Target, a bacterial dipeptidyl-peptidase SH3 domain-containing protein from Sphingomonas (possibly a single domain): MIPTGGRPSGSSPTPIAEAPAGGFPLAGPSTHPDPRTHAYRQDLADIALAGTVIASHYAEPLQCHVARAAALKAGPSAESETLAELEPGASIRILDRSRGWVWGYAGGLVGYVSAAAVGA

Starting design, a 74-residue helical minibinder: QSKAERIVEAQAQLISRIMAAGDYSLEEAEMLKGYLETYLSRARREGFSKKLISRLENLHKEVLERIERLRAAQ

Structure prediction before any mutation:
């Protein structure tokens, strides 16, 4: 089944990561996967999305866990929207670690977690 | 075949579908050109298959021709 549901307000890909400078929102001529639940941005995407979205690089998510309570944030900033609260031991799958943040999946959502809260 | 090569193959397939659809602007064509040049440089440097390199070269030529047409139409 192909997801055809409505897009949440503000669901279009937005440049959240600081490393990749802004660019054009080119993700392909068809439907765009929901960026709240599918990890992609202009510079980096989940390898599972290769062939679906265009990015400069692709990475396989690395299984990790939260070592202490932390927030899943919409951007790489303590000031950004909190998407979820993560308890110690919660599973996360990361694609990138940069500038004090990790980026990837937690609780079925895509976002940023303070690198200080991630185990090992 | 390495993971890097499989990724570039998947990206070439996606770009091929985008270009076949034909509904892309000059700005989008410039972005596709940049991605193709990045992939082609990597493919040559890392010795990916001749088939993949040739596919990337053909896509690159096509996007350059499209850019010329789009610029001429402005």
């Amino acid at each position: 089944m192909i997801p055809t549901g409505g897009r949440p307000s503000g669901s279009s890909p937005t440049p959240i990561a600081e490393a990749p400078a802004g660019g054009f929102p080119l993700a392909g001529p068809s439907t765009h996967p929901d960026p709240r639940t599918h990890a992609y941005r202009q510079d980096l995407a989940d390898i599972a999305l290769a062939g679906t979205v265009i990015a400069s690089h692709y990475a396989e998510p690395l299984q990790c866990h939260v070592a202490r309570a932390a927030a899943l944030k919409a951007g790489p900033s303590a000031e950004s929207e909190t998407l979820a609260e993560l308890e110690p031991g919660a599973s996360i799958r990361i694609l990138d670690r940069s500038r004090g943040w990790v980026w990837g999946y937690a609780g079925g959502l895509v976002g940023y977690v303070s690198a200080a809260a991630v185990g090992a | 075949q390495s993971k890097a090569e499989r990724i570039v193959e998947a990206q070439a397939q996606l770009i091929s579908r985008i270009m076949a659809a034909g509904d892309y602007s000059l700005e989008e064509a410039e972005m596709l050109k940049g991605y193709l040049e990045t992939y082609l440089s990597r493919a040559r440097r890392e010795g990916f298959s001749k088939k993949l390199i040739s596919r990337l070269e053909n896509l690159h030529k096509e996007v350059l021709e499209r850019i010329e047409r789009l610029r001429a139409a402005q």

The target site is mostly loops, including Phe24 to Gly28 and Ala50 to Ser56, with Ile47 on a helix and Tyr58 on a strand. All structures and binding effects here are computed rather than measured.

Each trial mutates the reference, the best binder so far, and is compared with it. The first reference is the starting design, which cannot be placed reliably on the target.

## Trial 1

Q: Does L14I make the binder stick better to the target?

A: No, predicted binding worsens. Isoleucine keeps this helix 1 position hydrophobic but branches nearer the backbone, which may suit it less well. Neither design docks reliably, so contacts cannot confirm this.

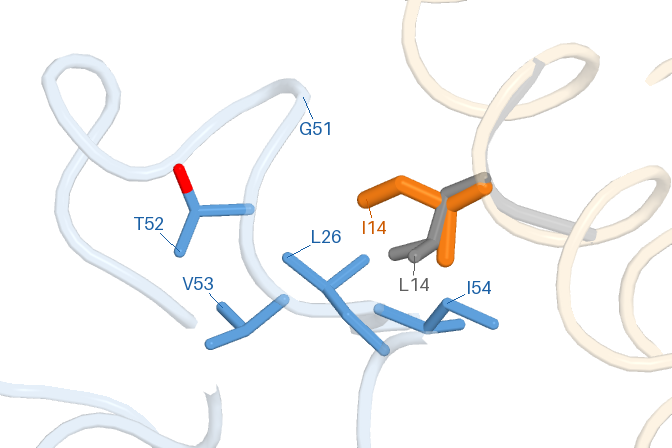
L14I, with the old side chain gray, the new one orange, and target residues including Leu26 and Ile54 blue. Dashes in these pictures mark polar contacts in a single prediction; the description keeps to bonds found in a majority of the models.

## Trial 2

Q: Does I18V+M31F make this binder stickier?

A: No, it is predicted to be about equally sticky. A hydrophobic side chain shrinks in helix 1 and an aromatic ring enters helix 2, but placement stays uncertain.

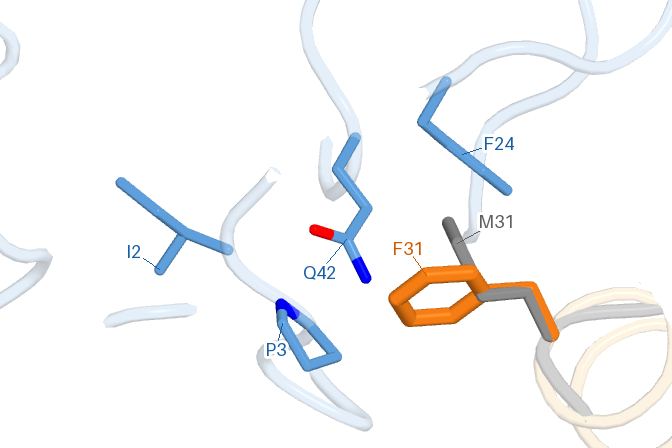
M31F with target Ile2, Pro3, Phe24 and Gln42.

## Trial 3

Q: Does K3N+I18F help or hurt?

A: Neither, by prediction. Helix 1 loses a positive charge and gains a ring without settling into a dependable binding arrangement.

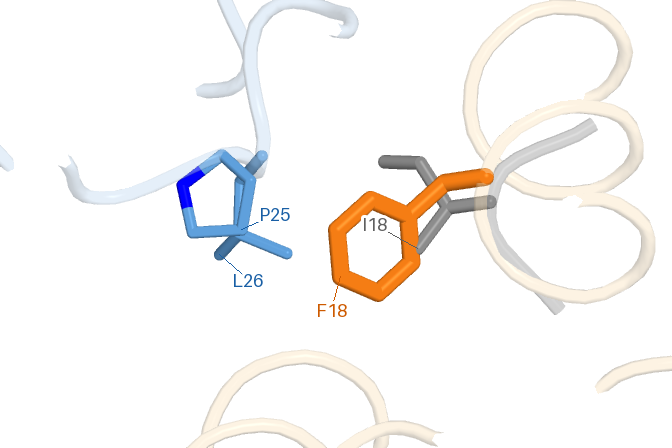
I18F with target Pro25 and Leu26.

## Trial 4

Q: Is M31I expected to keep, gain or lose binding?

A: It is expected to keep roughly the same binding. Exchanging flexible methionine for branched isoleucine in helix 2 leaves the docking unresolved.

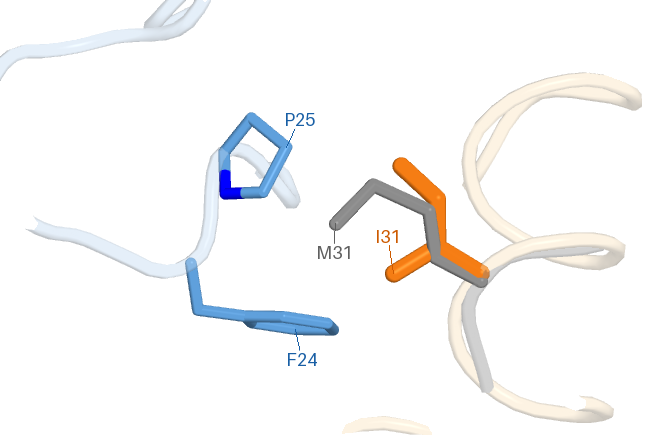
M31I with target Phe24 and Pro25.

## Trial 5

Q: Does I18R make the binder stick better?

A: No, predicted binding stays roughly where it was. Even a change from hydrophobic to charged at this helix 1 position makes little difference while the binder lacks a defined interface.

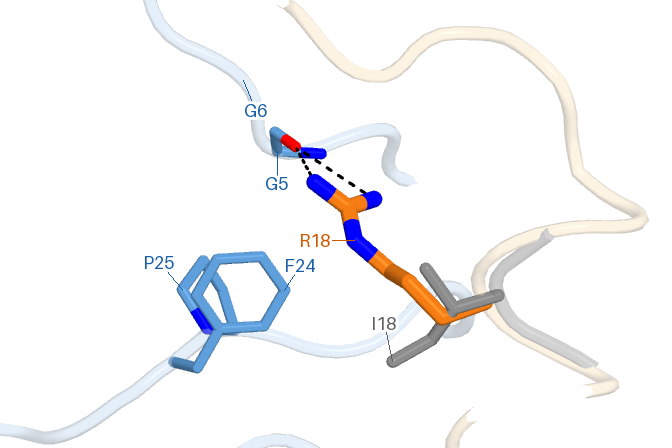
I18R with target Gly5, Gly6, Phe24 and Pro25.

## Trial 6

Q: Does A10D make this binder stickier?

A: No, it is modelled as about equally sticky. A carboxylate is added to a small helix 1 side chain, with no trustworthy contacts before or after.

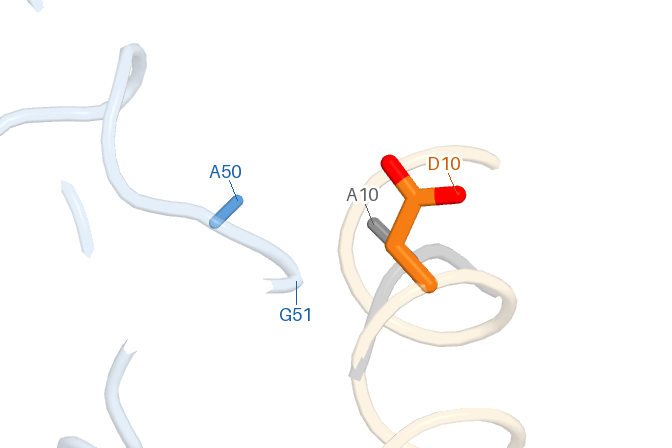
A10D with target Ala50 and Gly51.

## Trial 7

Q: Does L14Q help or hurt?

A: It hurts predicted binding. No reliable contacts explain why, but both polar glutamine and hydrophobic isoleucine fall short here, suggesting that leucine's shape matters.

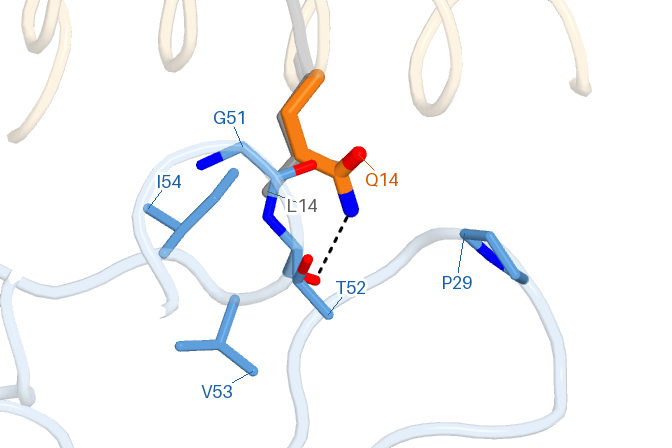
L14Q with target Gly51, Thr52, Val53 and Ile54.

## Trial 8

Q: Should K3Y+I7E+L14E keep, gain or lose binding?

A: It is expected to lose binding. Helix 1 gives up a lysine and turns two hydrophobic residues acidic. Losing nonpolar surface may be costly, but placement remains uncertain and the mutations' effects cannot be separated.

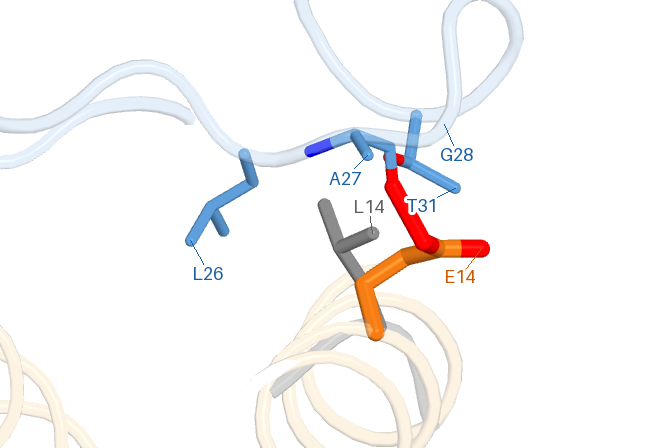
L14E with target Leu26, Ala27, Gly28 and Thr31.

## Trial 9

Q: Does V8I make the binder stick better?

A: Yes, predicted binding improves greatly, and this variant becomes the reference. The binder now docks in a well-defined way, yet its Ile8, in helix 1, makes no lasting target contact. The extra carbon may act indirectly, perhaps improving the binder's internal packing.

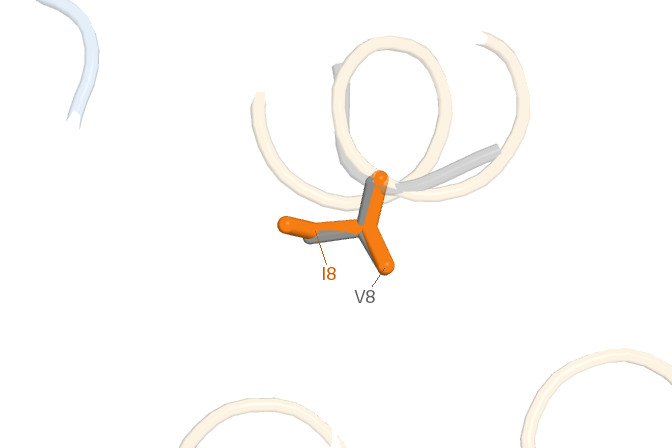
V8I, with no target residue close enough to be drawn.

## Trial 10

Q: Does I7V make this binder stickier?

A: Yes, it is predicted to be stickier, and I7V joins V8I in the reference. Like isoleucine, Val7 in helix 1 rests against target Ile47, Ala50 and Tyr58, while binder Ala10 now meets target Ala50. The smaller side chain may let the helix sit closer.

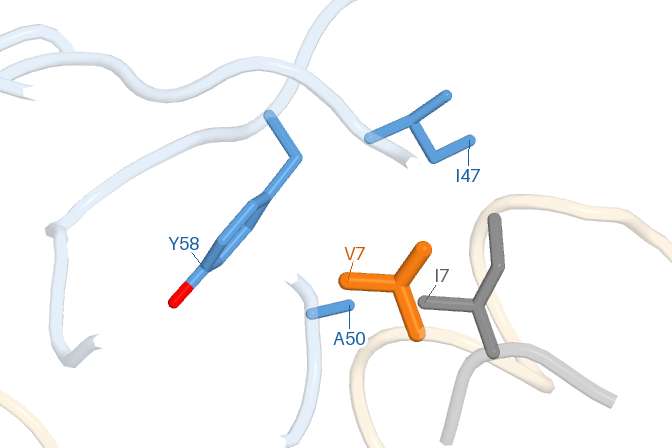
I7V with target Ile47, Ala50 and Tyr58.

## Trial 11

Q: Does V7Q+L14I help or hurt?

A: It hurts predicted binding badly. In the reference, binder Val7 covers its hydrophobic patch, and binder Leu14 lies against target Leu26 and Gly51 through Ile54. The variant no longer docks reliably. Polar glutamine probably suits that patch poorly, though L14I, unfavorable alone in trial 1, may also contribute.

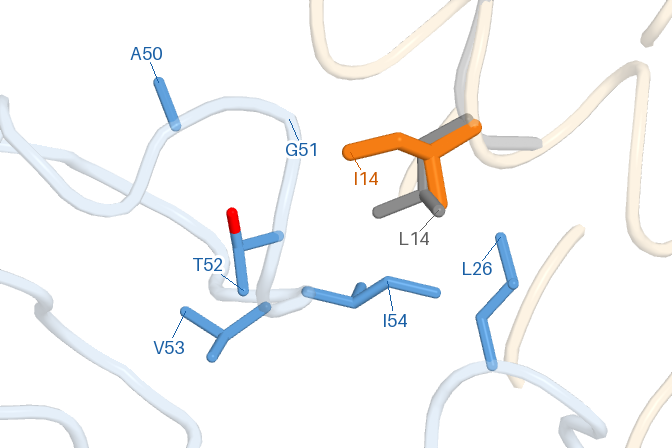
L14I with target Leu26 and Ala50 through Ile54.

## Trial 12

Q: Is K3R+Y24D expected to keep, gain or lose binding?

A: It is expected to lose binding. Arg3 in helix 1 retains lysine's contact with target Ile47 and salt bridge to target Glu60. The binder's loop position 24 has no persistent contact either way, and its Tyr35 even gains a hydrogen bond to the target's Gln42 backbone. These contacts do not explain the loss.

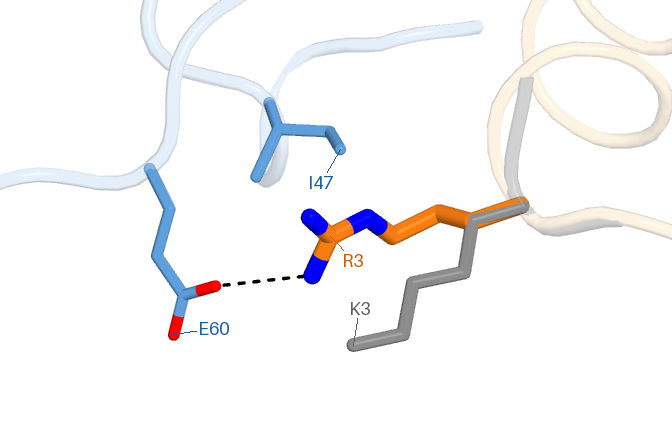
K3R with target Ile47 and Glu60.

## Trial 13

Q: Does T38I+L40I make the binder stick better?

A: Yes, computed binding improves, and both mutations enter the reference. In helix 2, Thr38 only grazes target Ser56 and His57, whereas Ile38 sits against Ser56. Binder position 40 stays off the interface, and binder Ala10 loses its contact with target Ala50. The larger, nonpolar Ile38 may fit more snugly, but neither mutation is tested alone.

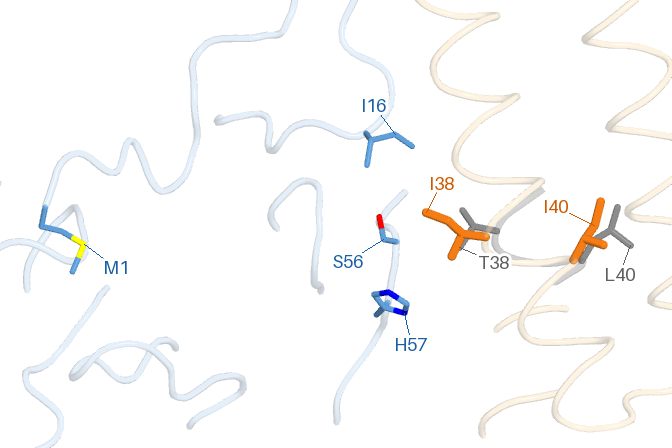
T38I+L40I with target Met1, Ile16, Ser56 and His57.

## Trial 14

Q: Does A12V+M19L+G34P make this binder stickier?

A: Yes, it is modelled as stickier, and all three mutations carry forward. Positions 12 and 19 in helix 1 and 34 in helix 2 make no consistent target contact before or after, although binder Ala10 regains target Ala50. Proline restricts the backbone and often disrupts helices, so a subtle reshaping is plausible, but no single mutation can take credit.

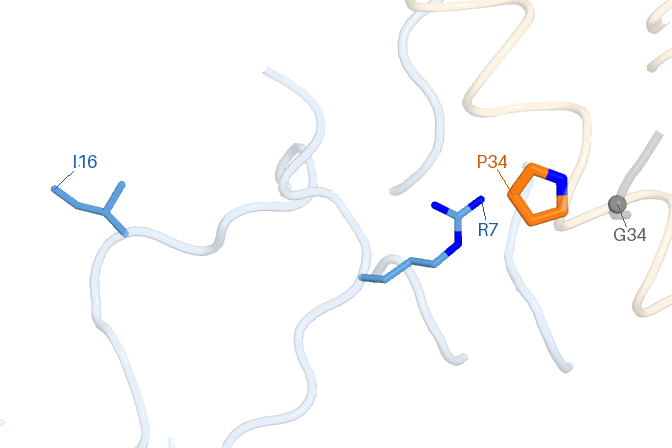
G34P with target Arg7 and Ile16.

## Trial 15

Q: Does Q11L+Y24W+R71F help or hurt?

A: It hurts predicted binding severely. Gln11 in helix 1 hydrogen-bonds to target Tyr58 and the backbone of target Gly51 and Val53. Leucine still touches Tyr58, but its side chain cannot form those bonds. In the binder's loop, Trp24 leans on target Leu26, whereas tyrosine only brushes target Ala27. Position 71 in helix 3 stays out of contact.

The binder shifts, bringing its Ile15 against target Ile54 and its Leu32 against target Leu26. This added packing apparently cannot replace the hydrogen bonds, though Q11L is not isolated.

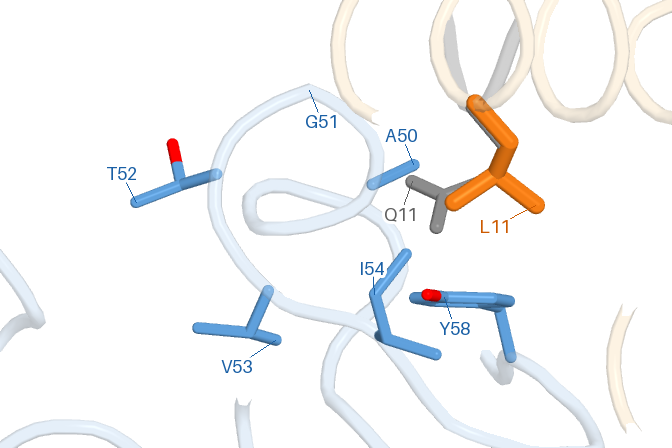
Q11L with target Ala50 through Ile54 and Tyr58.

## Trial 16

Q: Should I18M+L32V+Y35L keep, gain or lose binding?

A: A large loss is expected. In the reference, Ile18 in helix 1 meets target Leu26, and Leu32 in helix 2 meets target Phe24. Binder Tyr35 spans target Phe24, Ile54, Ala55 and Ser56 and hydrogen-bonds to the Gln42 backbone. The variant has no dependable placement, perhaps because two smaller helix 2 side chains cannot cover this surface.

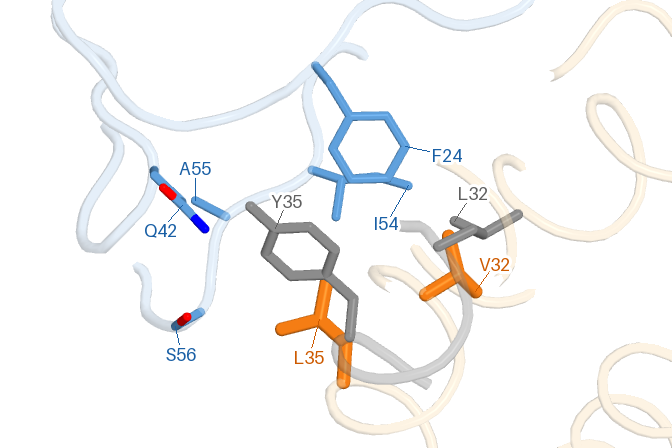
L32V+Y35L with target Phe24, Gln42 and Ile54 through Ser56.

## Trial 17

Q: Does D23V make the binder stick better?

A: No, predicted binding hardly moves, and the reference stands. Asp23 in the binder's loop rests on target Ala27, while valine just skims target Leu26 as the binder shifts. That loop contact seems to matter little.

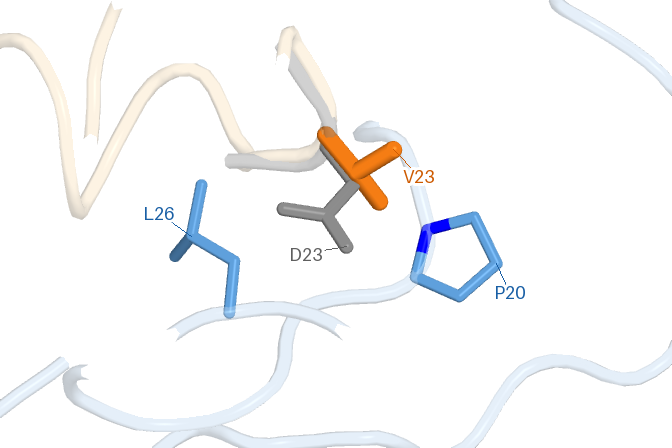
D23V with target Pro20 and Leu26.

## Trial 18

Q: Does Q11E+R17E+S25D make this binder stickier?

A: No, it is predicted to be far less sticky. In the reference, Gln11 makes its hydrogen bonds, Arg17 on the same helix bonds to the target's Gly51 backbone, and loop residue Ser25 lightly touches target Ala27. With all three acidic, reliable docking disappears. Charged glutamate cannot donate hydrogen bonds to backbone carbonyls, a plausible cause, although the added negative charge could also matter.

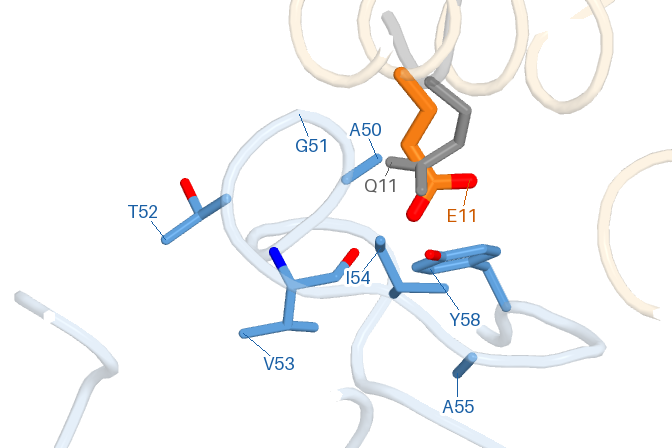
Q11E with target Ala50 through Ala55 and Tyr58.

## What this target wants

The best design comes from trial 14 and carries I7V+V8I+A12V+M19L+G34P+T38I+L40I. It has a confidently modelled interface and far better predicted binding than the start.

Final sequence: QSKAERVIEAQVQLISRILAAGDYSLEEAEMLKPYLEIYISRARREGFSKKLISRLENLHKEVLERIERLRAAQ

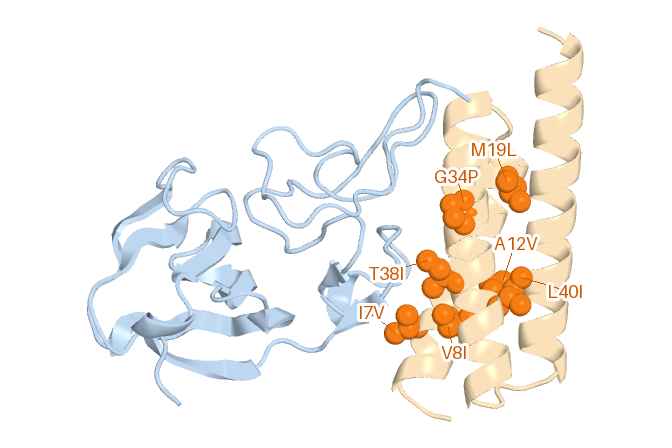
The final complex, with the target pale blue, the binder pale orange and side chains that differ from the start as orange spheres.

The predictions favor hydrophobic packing combined with hydrogen bonds to the target's loop backbone. On binder helix 1, that means compact, nonpolar Val7 against target Ile47, Ala50 and Tyr58, and leucine at position 14 against target Gly51 through Ile54. Binder Gln11 and Arg17 supply hydrogen-bond donors to that loop. Binder Lys3 pairs with target Glu60, while binder Ala10 and Ile18 add nonpolar contacts.

On helix 2, binder Glu28, Met31, Leu32 and Tyr35 gather around target Phe24, with Glu28 also bonding to the target's Ala27 backbone. Tyrosine appears well suited to binder positions 35 and 39, the latter bonding to target Tyr58 and the Ala55 backbone. Away from the interface, the predictions favor isoleucine over valine at binder position 8, so residues without target contacts deserve attention too.

The predictions argue against replacing binder Leu14. On the weaker evidence of combined mutations, they also discourage making position 7 polar, shrinking positions 32 and 35, or removing the hydrogen-bond donors at positions 11 and 17.